Interviewer: Which surface of the target does this nanobody cover?

Designer: Mostly a face of beta strands on GrlR, a negative regulator of type III secretion from Alphaproteobacteria. All structures and outcomes here are computed, with nothing measured in a lab.

Interviewer: The target sequence is: MLPDGRYSAWFRIPDKEGMGIITLADGRLSGGDTVIAYSGSYIQNGDAFTATIATRRHADGQPTIFGIDEVEIDLVGTSKTTTASCRGVVKQRPDVPFEVVLVRMEG

The starting binder is: QLQLVESGGGLVQAGGSMRLSCAASGTGYIDYVGWHRQAPGKQRELVAKIIGGRPSYDDSVKGRFTISRDNTKNTVYLQMNSLKVEDTAVYYCAAITHSDPLEEYWGQGTQVTVSS

Modelled complex:
Amino acid sequence: MLPDGRYSAWFRIPDKEGMGIITLADGRLSGGDTVIAYSGSYIQNGDAFTATIATRRHADGQPTIFGIDEVEIDLVGTSKTTTASCRGVVKQRPDVPFEVVLVRMEG
Amino acid sequence: QLQLVESGGGLVQAGGSMRLSCAASGTGYIDYVGWHRQAPGKQRELVAKIIGGRPSYDDSVKGRFTISRDNTKNTVYLQMNSLKVEDTAVYYCAAITHSDPLEEYWGQGTQVTVSS
Repeated sequence: MLPDGRYSAWFRIPDKEGMGIITLADGRLSGGDTVIAYSGSYIQNGDAFTATIATRRHADGQPTIFGIDEVEIDLVGTSKTTTASCRGVVKQRPDVPFEVVLVRMEG
Repeated sequence: QLQLVESGGGLVQAGGSMRLSCAASGTGYIDYVGWHRQAPGKQRELVAKIIGGRPSYDDSVKGRFTISRDNTKNTVYLQMNSLKVEDTAVYYCAAITHSDPLEEYWGQGTQVTVSS
């Protein structure tokens, strides 16, 4: 199971990739980058990690890698002590394969 | 590997009810299962899902459709009540396991036709 803390989120679709920072605490997920904010929830059971996430714009800049500011994302993945490898399902782009790797940050 | 088979579709009059089944066979615990539909000439859309044991619904079906799961039969259901002509579509189930999350499994689809 992933401990509470800050994580780098490395994510990609075909031909695009990006990074954000998230905080996991008490089943709540929050974070973002300089343009897009993330919020949501997660559940862990053994090495299973699942999450539901919504994005929104909070500043001028480029949209998400999906080309739109507001998406709903489900993650399903396998966690280790400090990492998780996940597949994402994006409600607004259900045909786009989406991958996310979470890596715990020090400090 | 996981195989999904939908059943339960057919013809129903508007205002009626229908229950779809998605029988799963194979290995791996299903961490995500969703019911999608595709009407002629439209894009496929998610209508109901269970992720991490939590059901949720698209606004167009909320209050009328219920997704549920029977782990003893390894089957996921979609109970559809108060059906409308606009619910006419091919309905598909899809699943993801956390042990192999890069694989998304799909059923063959089952036709639901709602007549006025």

Numbering runs sequentially along each chain, without an antibody scheme, and every swap is in the binder. What's the binding outcome of Y32W+E103N?

Designer: A large predicted improvement, making this the current lead. In CDR1, Y32 rests against target D74 and V76. Tryptophan keeps both, hydrogen-bonds to D74 and reaches target V89. Position 103 in CDR3 has no steady contact either way, so the larger ring is the likelier cause, though this trial doesn't isolate it.

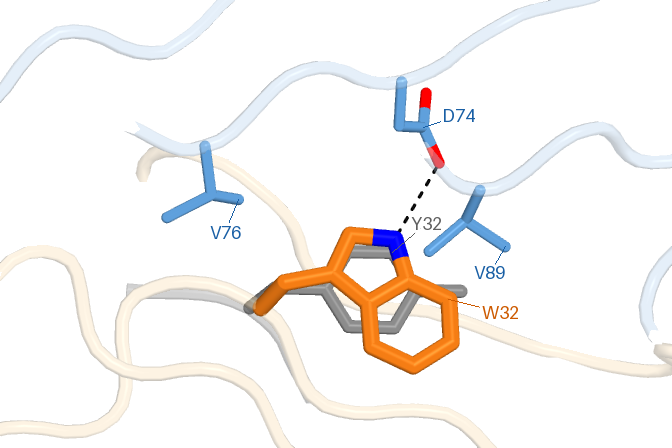
Y32W beside target D74, V76 and V89, with the old side chain gray, the new one orange and target residues blue. In every panel, a dashed line is a polar contact in that particular model; the text counts only contacts that most of the models share.

Interviewer: Does L102Y damage the interface?

Designer: No, binding likely holds. In CDR3, L102 touches target E99. Tyrosine adds target S85 and C86 and a backbone hydrogen bond to R87, without evident benefit, so the current lead stays.

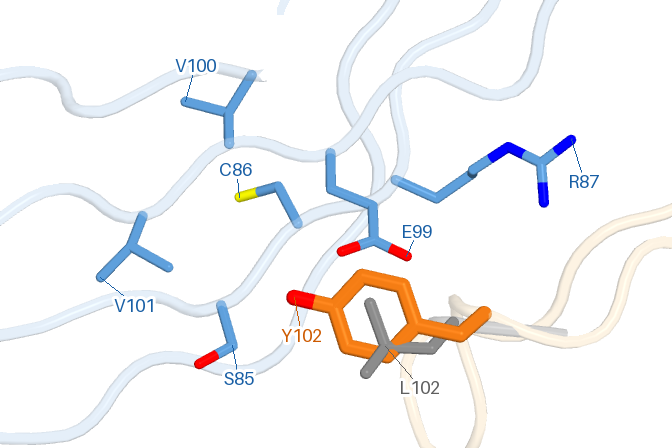
L102Y near target S85, C86, R87 and E99.

Interviewer: Does K49Y+P101L weaken or strengthen the association?

Designer: It greatly weakens it in the prediction. K49 in CDR2 forms a salt bridge with target D74, and P101 in CDR3 lies against target G77. The variant has no reliable placement, perhaps because it loses both a positive charge and proline's rigidity.

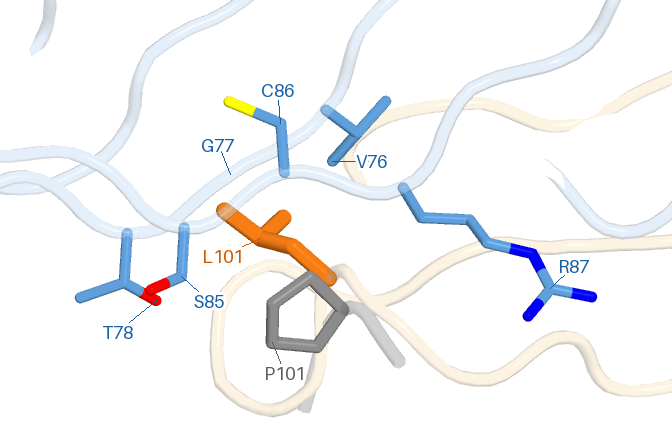
P101L overlaid on the earlier pose, near target G77, S85 and R87.

Interviewer: Is W32Y+H98A worth pursuing?

Designer: No, it's predicted to bind far worse. Tyrosine gives up the hydrogen bond to target D74 and the contact with V89. In CDR3, alanine keeps the backbone bond to target T78 but loses histidine's hydrogen bond to target D47. Either loss could matter.

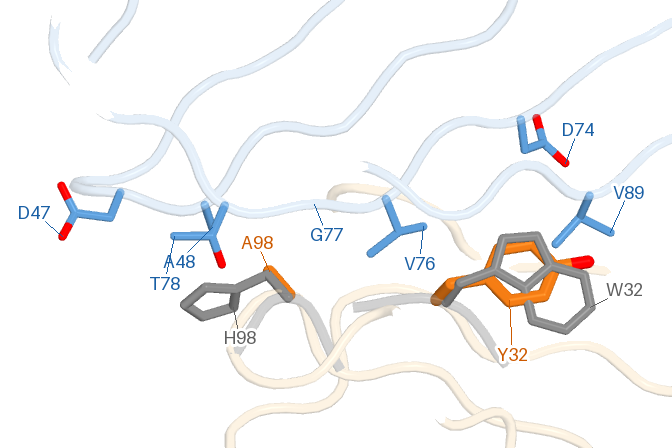
W32Y+H98A with target D47, D74, T78 and V89.

Interviewer: How does D31I+R54L affect binding strength?

Designer: Predicted strength falls sharply. D31 in CDR1 sits against target V76, while R54 in CDR2 only grazes target S41. Both swaps replace a charge with a hydrophobic group, but no dependable pose shows which hurts.

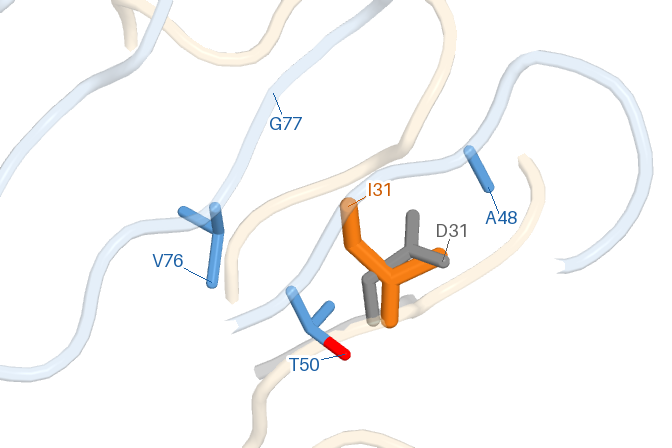
D31I near target A48, T50 and V76.

Interviewer: What's the outcome of D58T+S99P?

Designer: A large predicted reduction, with the binder's placement uncertain. Threonine cannot keep the salt bridge from D58 in CDR2 to target K91. S99 only brushes target T78, but proline there might distort CDR3.

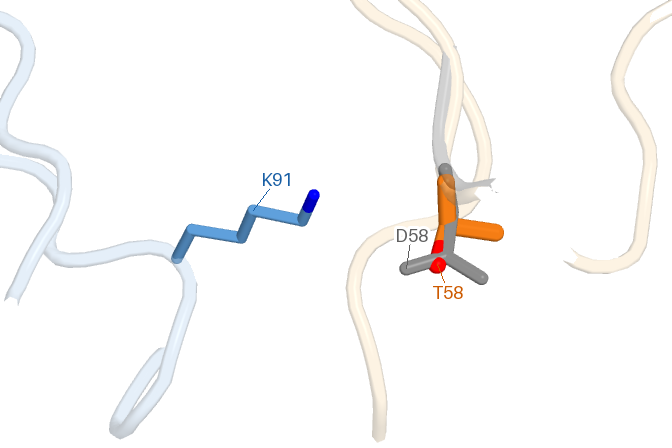
D58T overlaid on the earlier pose, beside target K91.

Interviewer: Can you tell me whether D31L+R54N damages the interface?

Designer: Yes, binding likely suffers badly. These positions normally meet target V76 and, faintly, S41, and the variant finds no convincing fit. Leucine might seem a good partner for valine, but any benefit is invisible in this pair.

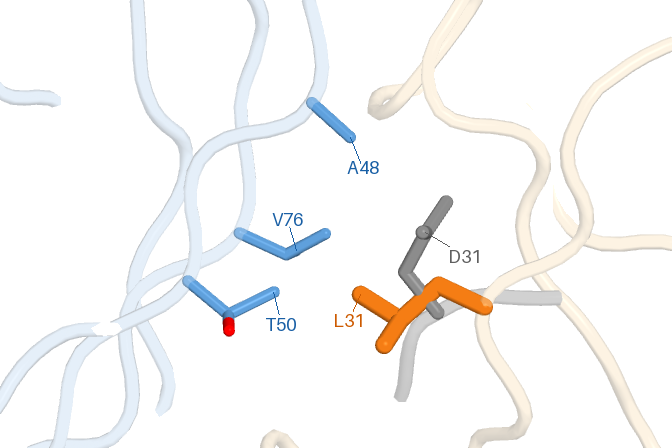
D31L near target A48, T50 and V76.

Interviewer: Does D31F+L102H weaken or strengthen the association?

Designer: It weakens the modelled association greatly, and the pose changes. Binder position 31 leaves target V76 for W10, F11, R12 and V101, while 102 leaves target E99 for K80 and T83. These contacts belong to a different arrangement and don't reinforce the original site.

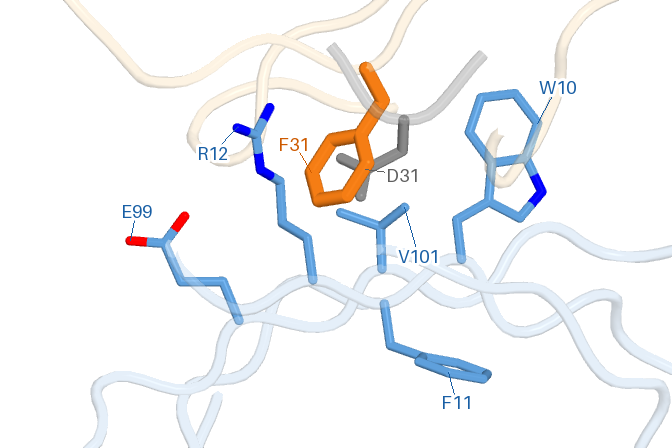
D31F near target W10, F11, R12 and V101, with the old binder overlaid on the new pose.

Interviewer: Is W32K+H98Q worth pursuing?

Designer: No, expected binding is far worse, with no trustworthy pose. W32 spans target D74, V76 and V89, and H98 meets target D47 and A48. Flexible chains may replace those rings poorly, even though lysine could pair with an aspartate.

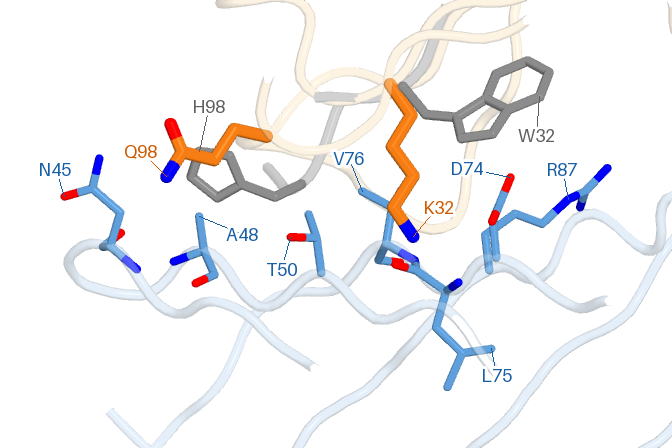
W32K+H98Q overlaid on the earlier pose, near target A48, D74 and V76.

Interviewer: What's the impact of I51D+I96V?

Designer: Computed binding strength drops steeply, leaving the placement unresolved. I51 in CDR2 covers target T50, T52 and D74, so aspartate there may be repelled by D74. Valine also shortens the CDR3 side chain lying against target V76 and R87.

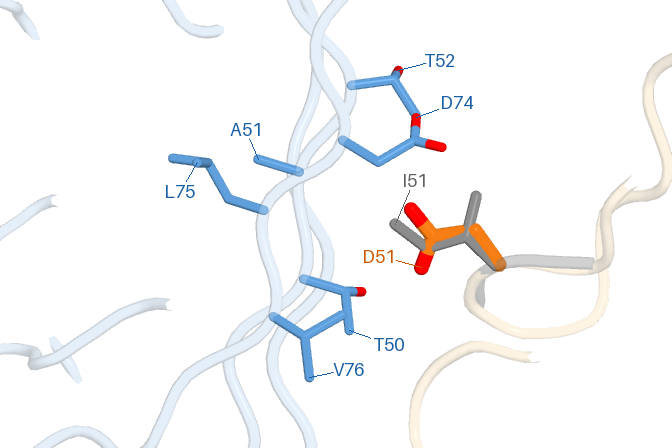
I51D overlaid on the earlier pose, near target T50, T52 and D74.

Interviewer: What's the binding outcome of I51H+P101Q?

Designer: A large predicted reduction. Polar groups replace the isoleucine over target T50, T52 and D74 and the proline against target G77. Lost nonpolar packing is plausible, but the new contacts are too uncertain to read.

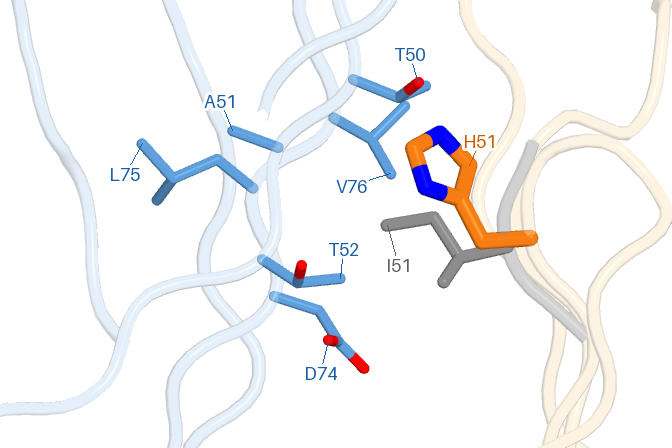
I51H overlaid on the earlier pose, near target T50, T52 and D74.

Interviewer: Does I51L+D58R damage the interface?

Designer: Yes, binding likely suffers greatly, and no clear pose emerges. Leucine is a mild change over target T50 and T52, whereas arginine turns the salt bridge with target K91 into potential repulsion. I suspect the charge reversal, though the pair can't establish that.

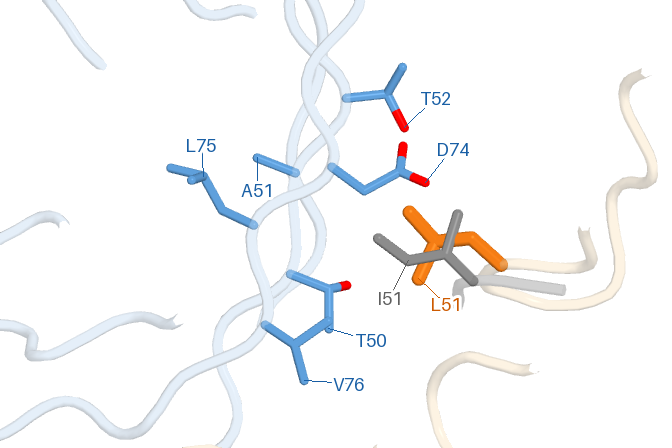
I51L near target T50, T52 and D74.

Interviewer: Does D31L+W32Y weaken or strengthen the association?

Designer: It's predicted to weaken it severely, with no settled placement. Both original residues touch target V76. The pair removes a CDR1 charge along with the ring that bonds to target D74 and reaches V89, and either could contribute.

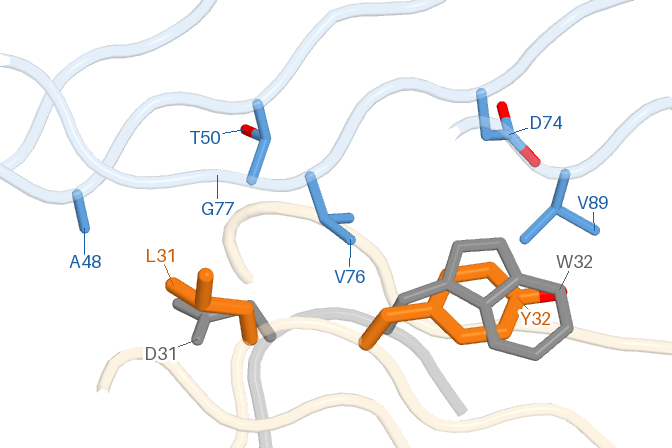
D31L+W32Y with target D74, V76 and V89.

Interviewer: Is G52A worth pursuing?

Designer: Yes, it's predicted to bind better and becomes the current lead. Glycine and alanine both just skim target I43 and T50, so contacts don't explain the gain. Alanine may steady CDR2 by restricting its backbone.

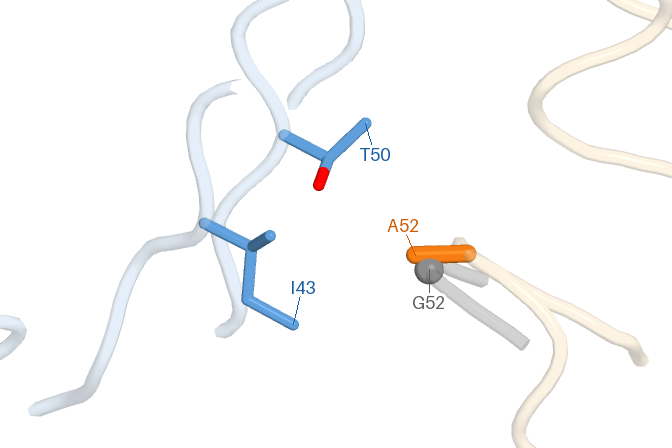
G52A beside target I43 and T50.

Interviewer: How does D58N affect binding strength?

Designer: Predicted strength decreases sharply, with no reliable pose. Asparagine keeps roughly the same shape without the charge, suggesting that the charge matters. Yet D58 only grazes target K91 in the current lead, so direct contact hardly explains so large a loss.

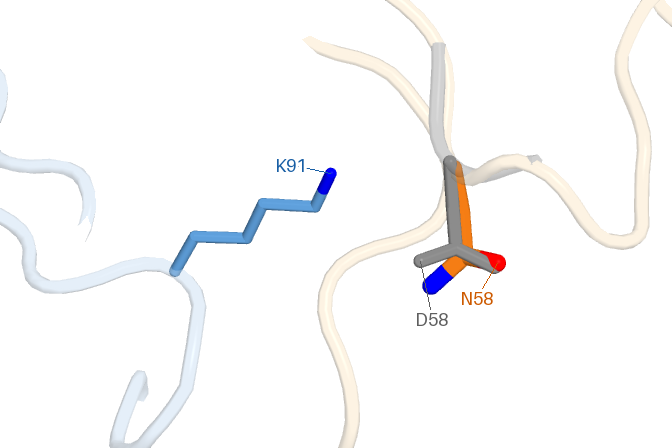
D58N overlaid on the earlier pose, beside target K91.

Interviewer: What's the outcome of H98N+N103Y?

Designer: A large computed reduction, leaving the pose in doubt. H98 hydrogen-bonds to target D47 and rests on A48, which the smaller asparagine may not manage. Tyrosine also adds bulk where N103 lightly touches target R87.

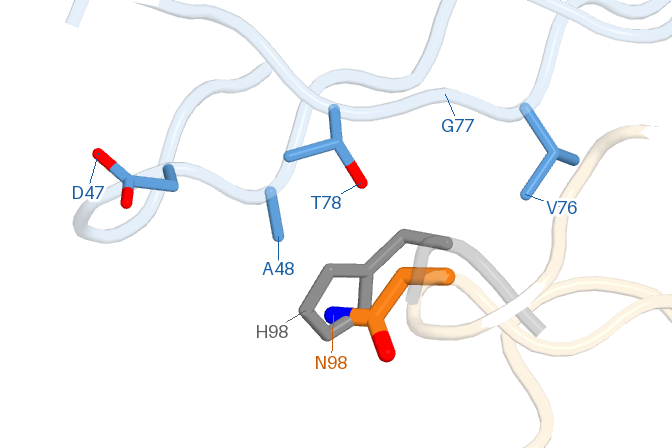
H98N near target D47, A48 and T78.

Interviewer: Does I51F+L102V damage the interface?

Designer: No, it likely benefits binding, and this becomes the current lead. Phenylalanine keeps target T50 and D74 and trades T52 for A51 and V76, so a flat ring may suit these strands. Valine loses target E99 but retains the backbone bond to R87. Meanwhile, binder P101 gains target S85, and W32 loses target V76. Neither swap can take sole credit.

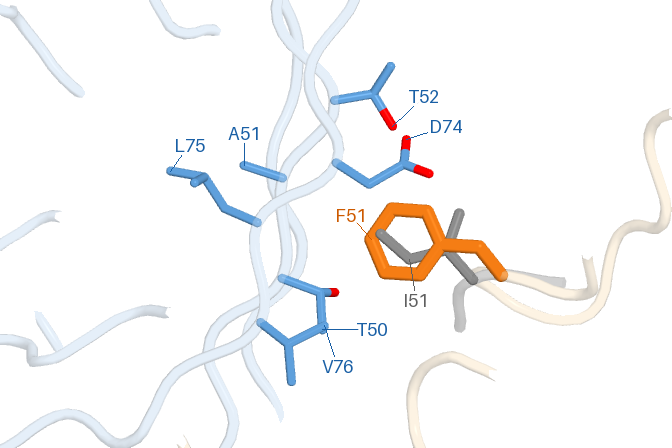
I51F with target T50, A51, D74 and V76.

Interviewer: Does D31E weaken or strengthen the association?

Designer: It greatly weakens the predicted association. Glutamate keeps the charge and the contact with target V76, adding T50, but binder P101 loses target S85 and C86. The longer chain may nudge the binder out of position.

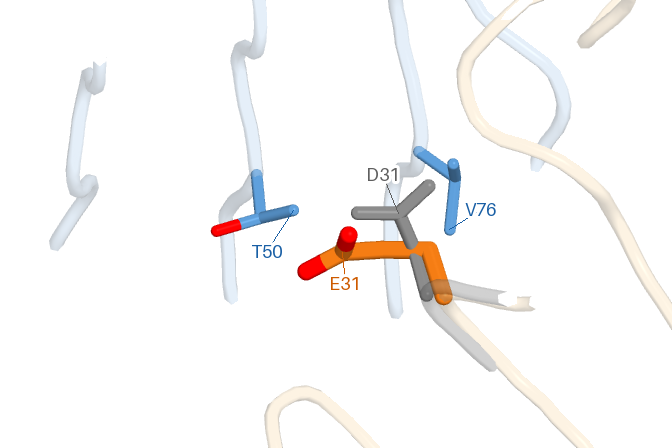
D31E beside target T50 and V76.

Interviewer: Which design ranks best overall?

Designer: The one carrying Y32W+I51F+G52A+L102V+E103N. It's predicted to bind far better than the start, with a confidently modelled interface.

Its sequence is: QLQLVESGGGLVQAGGSMRLSCAASGTGYIDWVGWHRQAPGKQRELVAKIFAGRPSYDDSVKGRFTISRDNTKNTVYLQMNSLKVEDTAVYYCAAITHSDPVNEYWGQGTQVTVSS

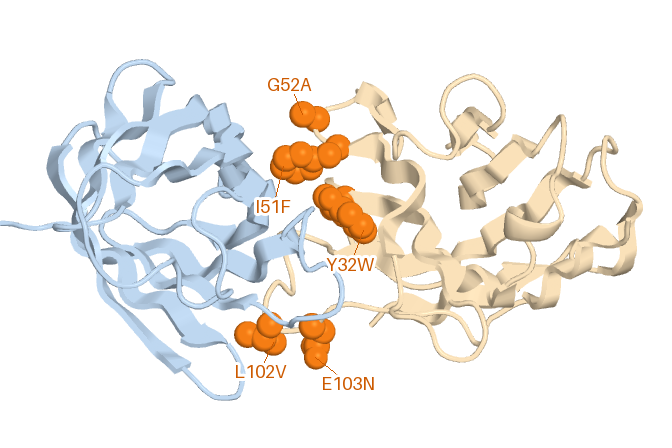
The final complex, with the target pale blue, the binder pale orange and side chains that differ from the start as orange spheres.

Interviewer: So what does this target want from a binder?

Designer: The predictions favor surrounding target D74 with the binder's W32 for a hydrogen bond, K49 for a salt bridge and a hydrophobic residue at 51, phenylalanine in the best design, with alanine next door at 52. In CDR3, they favor keeping I96 against target V76 and R87, H98 by target A48 and T78, and P101 and V102 making backbone bonds to target R87, although the evidence there comes from paired swaps.

They also favor keeping aspartate at binder positions 31 and 58, where even close substitutes fare badly alone. They argue against lengthening 31 or neutralizing 58 and, less certainly, against putting polar residues at 51 or replacing the rings at 32, 98 and 101.